Q: The target is a DUF3081 family protein from Catenovulum: MKNTLDSKYIYRIFSFIVEKGEKTPEGHVLNGLTAVEYQDGYIIEISDHKVTLTLGFHQSYQLDYKNQLELDDFMMKIEQISRDFKSTK

The starting antibody Fv is: VH: QVQLVQSGAEVKKPGSSVKVSCKSSGGSIRRSLVSWVRQAPGQGLDWMGGIIPLLGAAAYAQKFQGRVTISADIFSNTAYMELNSLTSEDTAVYFCARNVRESAGQFTIVWGQGTTVTVSS VL: QSALTQPPAVSGTPGQRVTISCSGSDSNIGSSSVNWYQQFPGTAPKLLIYSDDKRASVVPDRFSGSKSGTSASLAISGLQSEDEAEYYCAARDRSTGTTVFGGGTQLTVL

Modelled complex:
Amino acid sequence: MKNTLDSKYIYRIFSFIVEKGEKTPEGHVLNGLTAVEYQDGYIIEISDHKVTLTLGFHQSYQLDYKNQLELDDFMMKIEQISRDFKSTK
Amino acid sequence: QVQLVQSGAEVKKPGSSVKVSCKSSGGSIRRSLVSWVRQAPGQGLDWMGGIIPLLGAAAYAQKFQGRVTISADIFSNTAYMELNSLTSEDTAVYFCARNVRESAGQFTIVWGQGTTVTVSS
Amino acid sequence: QSALTQPPAVSGTPGQRVTISCSGSDSNIGSSSVNWYQQFPGTAPKLLIYSDDKRASVVPDRFSGSKSGTSASLAISGLQSEDEAEYYCAARDRSTGTTVFGGGTQLTVL
Repeated sequence: MKNTLDSKYIYRIFSFIVEKGEKTPEGHVLNGLTAVEYQDGYIIEISDHKVTLTLGFHQSYQLDYKNQLELDDFMMKIEQISRDFKSTK
Repeated sequence: QVQLVQSGAEVKKPGSSVKVSCKSSGGSIRRSLVSWVRQAPGQGLDWMGGIIPLLGAAAYAQKFQGRVTISADIFSNTAYMELNSLTSEDTAVYFCARNVRESAGQFTIVWGQGTTVTVSS
Repeated sequence: QSALTQPPAVSGTPGQRVTISCSGSDSNIGSSSVNWYQQFPGTAPKLLIYSDDKRASVVPDRFSGSKSGTSASLAISGLQSEDEAEYYCAARDRSTGTTVFGGGTQLTVL
């Protein structure tokens, strides 16, 4: 099992997608992940259209997914992004 | 289309509590921010707090901390705001508002019609 | 005192361009997106501008928003009589984790 998510890690992934990803009408896209900040400034969202990761007040977060296979695929994309953290500097 | 319908006007005595409901039609509030904003007569907008039902997380303006409780019921698609220890200073119109994602990545905010709360001794 | 400062009133004549300013701080406008709301008497506010400069659905393109540093501005070009309303700016304040509104600006169309 890989490390569990936490809010600092989620925000770092989000920030990386916004910085390095392609801007589209939906949001910023990198590695099949779309990062969106809601207009209210409280909600951020990372999604691959099957799984949605939502971060909100008090660093709370939740995952929406249908099955473990889709979640595992989503987490693989997340982990691929995290491997690029050092190479961006 | 998303609409927010609030509960009706209330007349309250000082020291009592009020609970205003805000029912959303045309889209789940589950992943939305539902906010509560009040406006005293002749005054500006005063943000009270908000809730993100999916996360079970609410935030409150310091002015209302300890007196206000914001909650939501995802099954009934309804948010609630309860304000305790009322004084005449709490006489205002109370609005709920929620964000709505539209197609092509756009957002809007839908507001309820407002609920007048009058606190009189 | 509102955390965001707006002029209490602005006026113009039909066809003019008017601007409404909104001054804040590093903890709000300087670090968070700005929304603008229009409110007619006796009604709920309506979203005009979100994310500093994006128009909400069905808002005419003569409304525009901008932000520089800790200040934001709403511009209304081609002023019309129906634009007479109260206008509010709003932003998240990251020091408190809450939303703050400006005090509102009454726009009068002469």

A: Every structure and binding effect discussed here is computed, not measured.

Q: Numbering sequentially along the heavy (HC) and light (LC) chains, should I worry about HC p.Ser32Gly?

A: No, it is predicted to enhance binding and becomes the template. This CDR-H1 position only grazes the target either way, but neighbouring HC Arg31 gains a salt bridge to target Glu45 and a hydrogen bond to target Thr54. Glycine's flexibility may let the loop adjust.

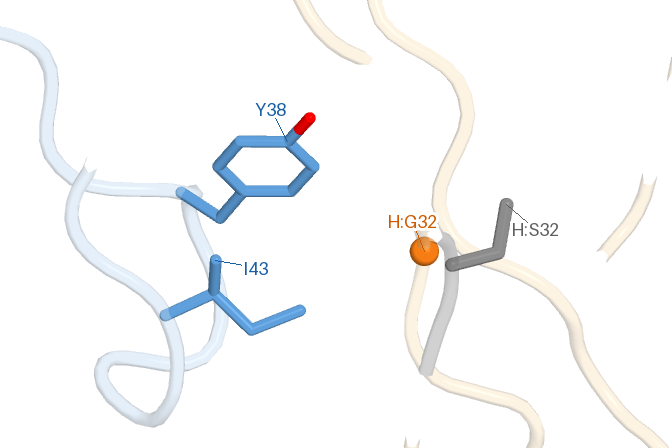
HC p.Ser32Gly near target Tyr38 and Ile43, with the old side chain gray, the new orange and the target blue. These views use one predicted model apiece and draw its polar contacts as dashes; the text goes by what most predictions agree on, which may be fewer bonds.

Q: How does HC p.Val100Leu + LC p.Thr98His fare against the template?

A: About equally in the predictions, so neither change is kept. HC position 100 still lacks a steady contact, and LC position 98 still only brushes target Tyr42. Gains and losses elsewhere may cancel.

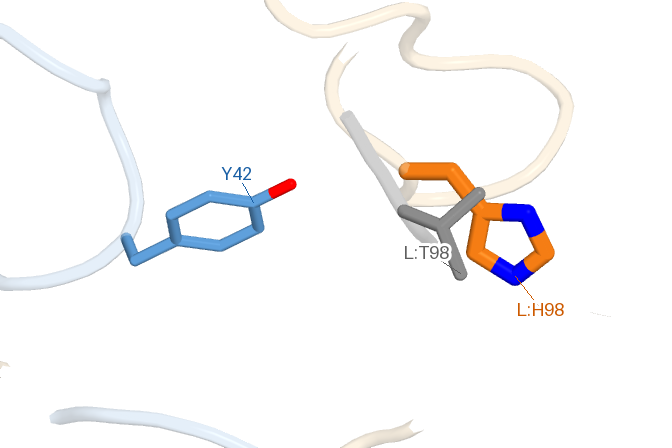
LC p.Thr98His beside target Tyr42.

Q: Is binding diminished by HC p.Gly50Met?

A: Yes, predicted binding falls sharply. In CDR-H2, methionine rests against target Tyr42 and Phe57, where glycine only skimmed the latter. However, HC Leu33 loses target Asp40 and Phe57, and HC Ile52 loses target Gly56, suggesting that the bulk displaces neighbours in this template.

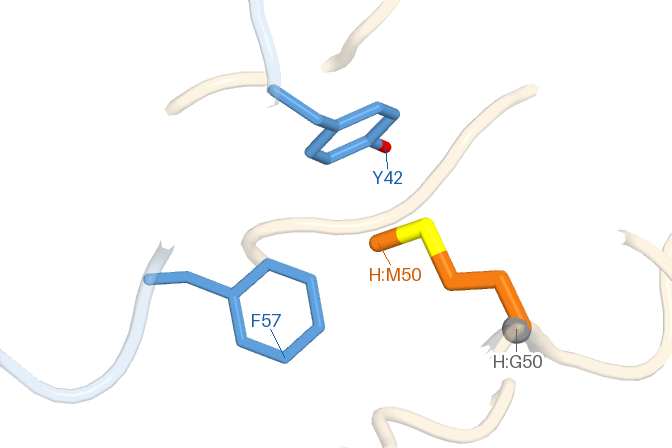
HC p.Gly50Met with target Tyr42 and Phe57.

Q: Is LC p.Gly97Arg bad news?

A: It is predicted to be neither good nor bad, and is set aside. Like glycine, this CDR-L3 arginine hardly reaches target Tyr42, and its charge finds no partner.

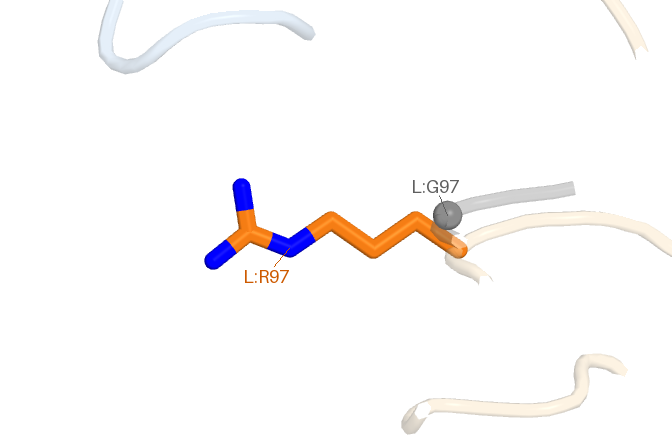
LC p.Gly97Arg, with no target residue near enough to draw.

Q: Might HC p.Asn99Ile + LC p.Thr98Trp wreck binding?

A: Yes, binding is predicted to worsen greatly. Isoleucine cannot make the hydrogen bond that HC Asn99, in CDR-H3, offers target Asp40. But this variant cannot be reliably placed on the target, so its contacts are unknown.

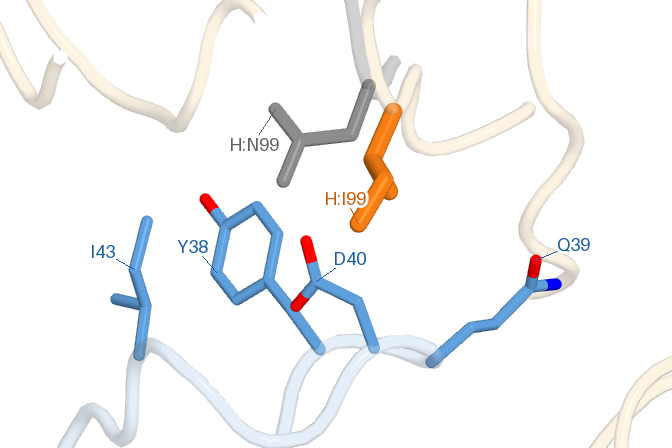
HC p.Asn99Ile with target Tyr38, Gln39, Asp40 and Ile43.

Q: How does HC p.Asn99Ile fare alone?

A: Worse than the template, though the predicted loss is smaller than the pair's. Isoleucine lies against target Tyr38 and Gln39, but the bond to target Asp40 disappears, as does HC Thr108's backbone hydrogen bond to target Gln39. Hydrophobic contact seems a poor substitute here.

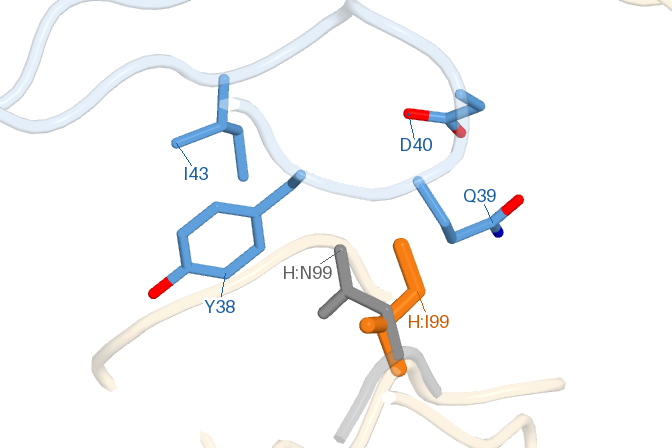
HC p.Asn99Ile amid target Tyr38, Gln39, Asp40 and Ile43.

Q: Does HC p.Ile52Thr + HC p.Val100Phe diminish binding?

A: Yes, computed binding is weaker. The smaller threonine in CDR-H2 keeps target Ile43 and Phe57 but loses Gly56. The phenylalanine merely grazes target Tyr38, while other CDR-H3 residues lose contacts with target Tyr38 and Gln39. Either change could be responsible.

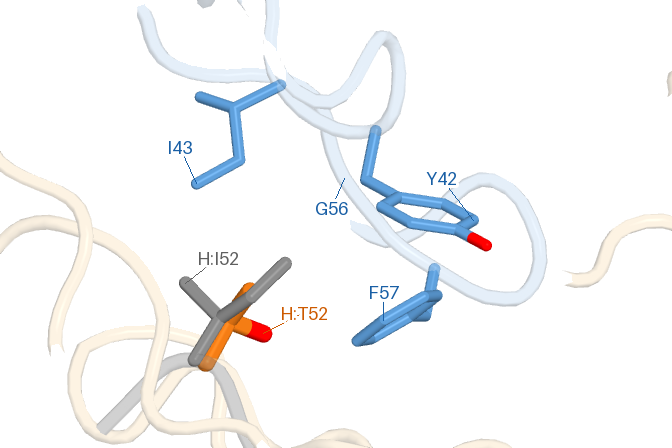
HC p.Ile52Thr with target Tyr42, Ile43, Gly56 and Phe57.

Q: Is HC p.Ala59Met + LC p.Thr99Ser bad news?

A: Yes, binding is expected to weaken. Methionine meets target Phe57 as alanine did, and serine preserves both of threonine's hydrogen bonds to target Tyr42, so the contacts don't explain the decline.

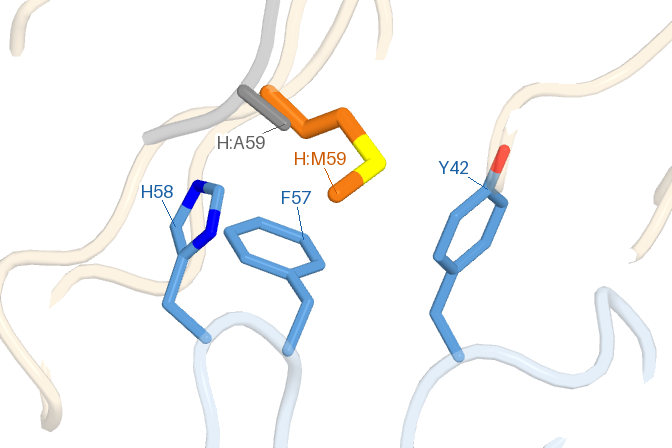
HC p.Ala59Met near target Tyr42, Phe57 and His58.

Q: Should I worry about HC p.Arg30His + HC p.Phe107Thr?

A: No, predicted binding is about level, and the template stands. Histidine gives up the salt bridge to target Asp64. Threonine only brushes target Gln39, where phenylalanine covered target Val36, Tyr38 and Gln39. New CDR-H3 contacts, including a backbone hydrogen bond from HC Val100 to target Gln39, may compensate.

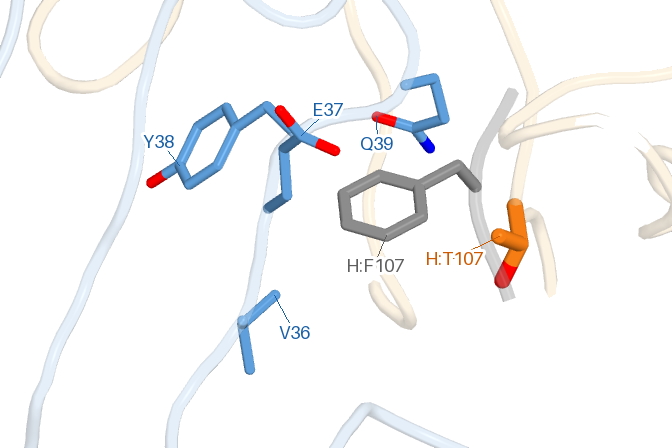
HC p.Phe107Thr with target Val36, Glu37, Tyr38 and Gln39.

Q: How does HC p.Phe107Trp + HC p.Ile109Tyr fare?

A: Better in the predictions, and both CDR-H3 changes enter the template. Tryptophan covers target Tyr38 and Gln39 but not Val36, while tyrosine touches target Gln39 more lightly than isoleucine did. That glutamine gains contact with HC Asn99 and a hydrogen bond with LC Asn35, but loses its bond with HC Thr108. The rearrangement may help, though neither change can be credited alone.

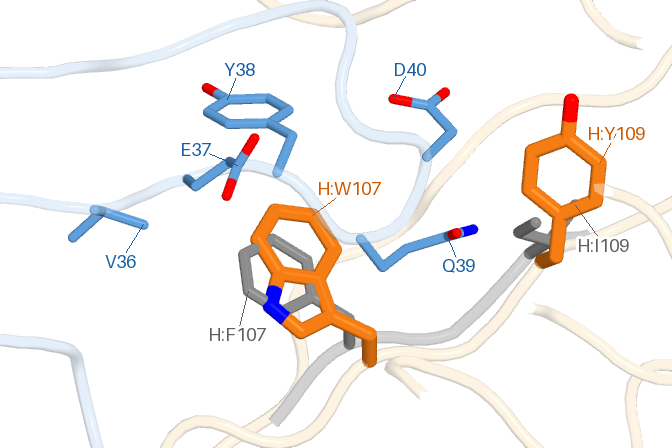
HC p.Phe107Trp + HC p.Ile109Tyr along target Val36 to Asp40.

Q: Is binding diminished with HC p.Gly32Ser + HC p.Gly50Met?

A: No, it is predicted to be enhanced, and this becomes the template. The restored serine grazes target Ile43, and methionine again meets target Tyr42 and Phe57. This time HC Leu33 keeps target Asp40. Methionine's value apparently depends on its surroundings: HC Ser32, Trp107 and Tyr109 all differ from its earlier setting, and any could matter.

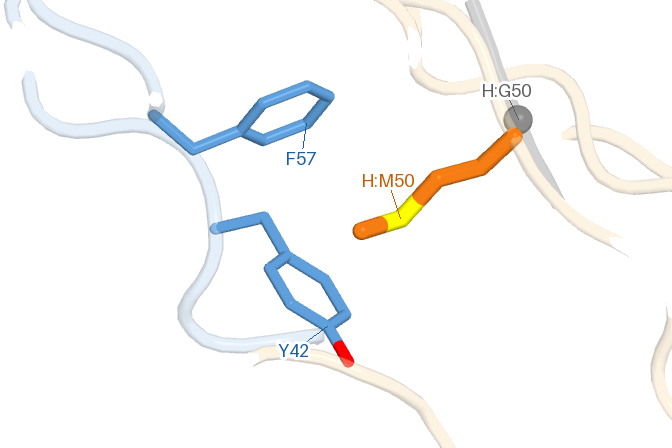
HC p.Gly50Met beside target Tyr42 and Phe57.

Q: Is HC p.Trp107Thr bad news?

A: Yes, the predicted loss is large. Threonine makes no lasting contact where tryptophan's broad ring lay against target Tyr38 and Gln39. Threonine was tolerated earlier alongside different residues, so reliance on the ring may be particular to this template.

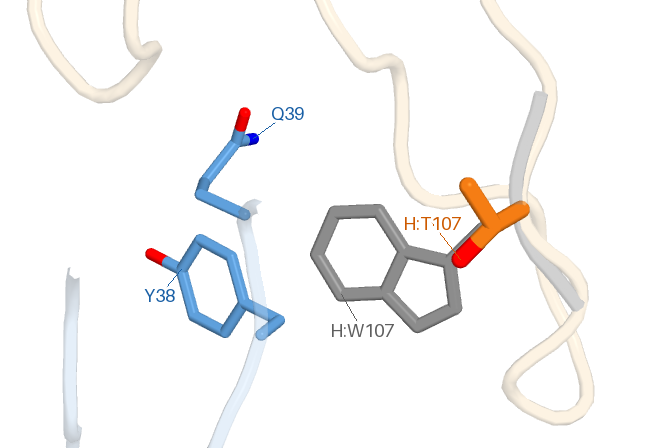
HC p.Trp107Thr with target Tyr38 and Gln39.

Q: Could HC p.Arg101Met + HC p.Gly105Ser wreck binding?

A: Yes, modelled binding is far weaker. Uncharged methionine loses arginine's salt bridge to target Glu45, and HC Asn99 loses its bond to target Asp40. Serine, like glycine, only skims target Pro25. The lost charge is a plausible cause, but is not isolated.

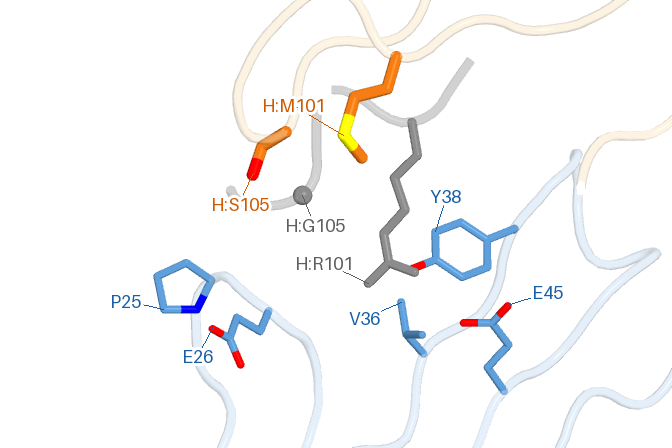
HC p.Arg101Met + HC p.Gly105Ser with target Pro25, Glu26, Val36, Tyr38 and Glu45.

Q: How does HC p.Gly105Leu fare?

A: Worse, by prediction. Leucine settles against target Pro25, which glycine hardly touched, but HC Asn99 and Arg101 lose their polar links to target Asp40 and Glu45. Glycine may permit the CDR-H3 shape those links need.

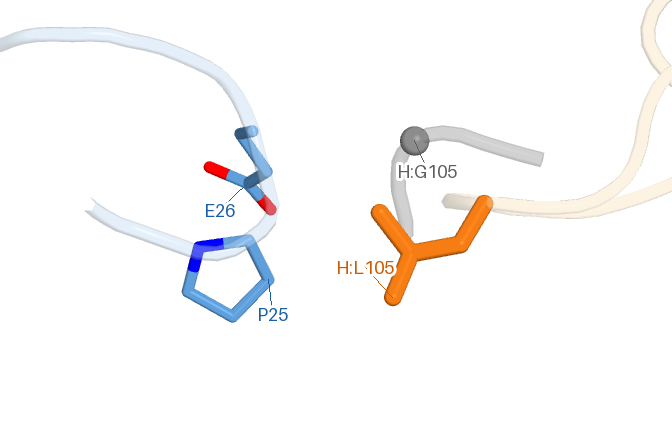
HC p.Gly105Leu near target Pro25 and Glu26.

Q: Does HC p.Gly105Arg + LC p.Tyr50Ile diminish binding?

A: Yes, a steep drop is predicted. Arginine reaches target Pro25 without forming a salt bridge to target Glu26, and isoleucine loses the framework tyrosine's contact with target Gln39. Their effects cannot be separated.

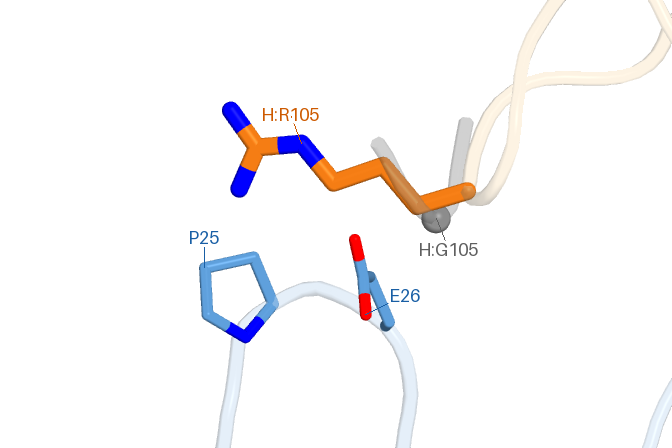
HC p.Gly105Arg near target Pro25 and Glu26.

Q: Which design is best overall?

A: The one carrying HC p.Gly50Met + HC p.Phe107Trp + HC p.Ile109Tyr, with HC Ser32 restored. It is predicted to bind far better than the start, through a confidently modelled interface: VH: QVQLVQSGAEVKKPGSSVKVSCKSSGGSIRRSLVSWVRQAPGQGLDWMGMIIPLLGAAAYAQKFQGRVTISADIFSNTAYMELNSLTSEDTAVYFCARNVRESAGQWTYVWGQGTTVTVSS VL: QSALTQPPAVSGTPGQRVTISCSGSDSNIGSSSVNWYQQFPGTAPKLLIYSDDKRASVVPDRFSGSKSGTSASLAISGLQSEDEAEYYCAARDRSTGTTVFGGGTQLTVL

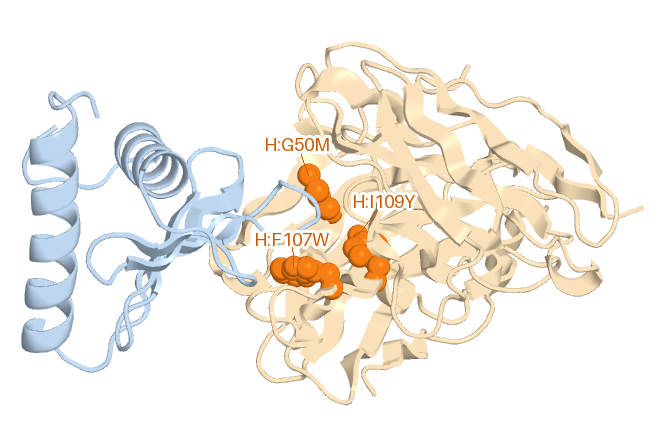
The final complex, with the target pale blue, the binder pale orange and side chains differing from the start as orange spheres.

Q: What does this target want from a binder?

A: The predictions favor polar partners for its acidic residues: HC Asn99 for target Asp40, and probably HC Arg101 for target Glu45. HC Arg30 and Arg31 pair with target Asp64, though the former may be dispensable.

Around target Tyr42, Ile43 and Phe57, they favor hydrophobic HC Leu33 and Ile52, with HC Met50 only in a suitable setting, plus CDR-L3 hydrogen bonds to the tyrosine. Target Tyr38 and Gln39 appear to suit aromatic partners, HC Trp107 and probably LC Tyr50.

They disfavor replacing those polar partners with hydrophobic residues, shrinking HC Trp107 in the best design, or adding bulk at HC Gly105.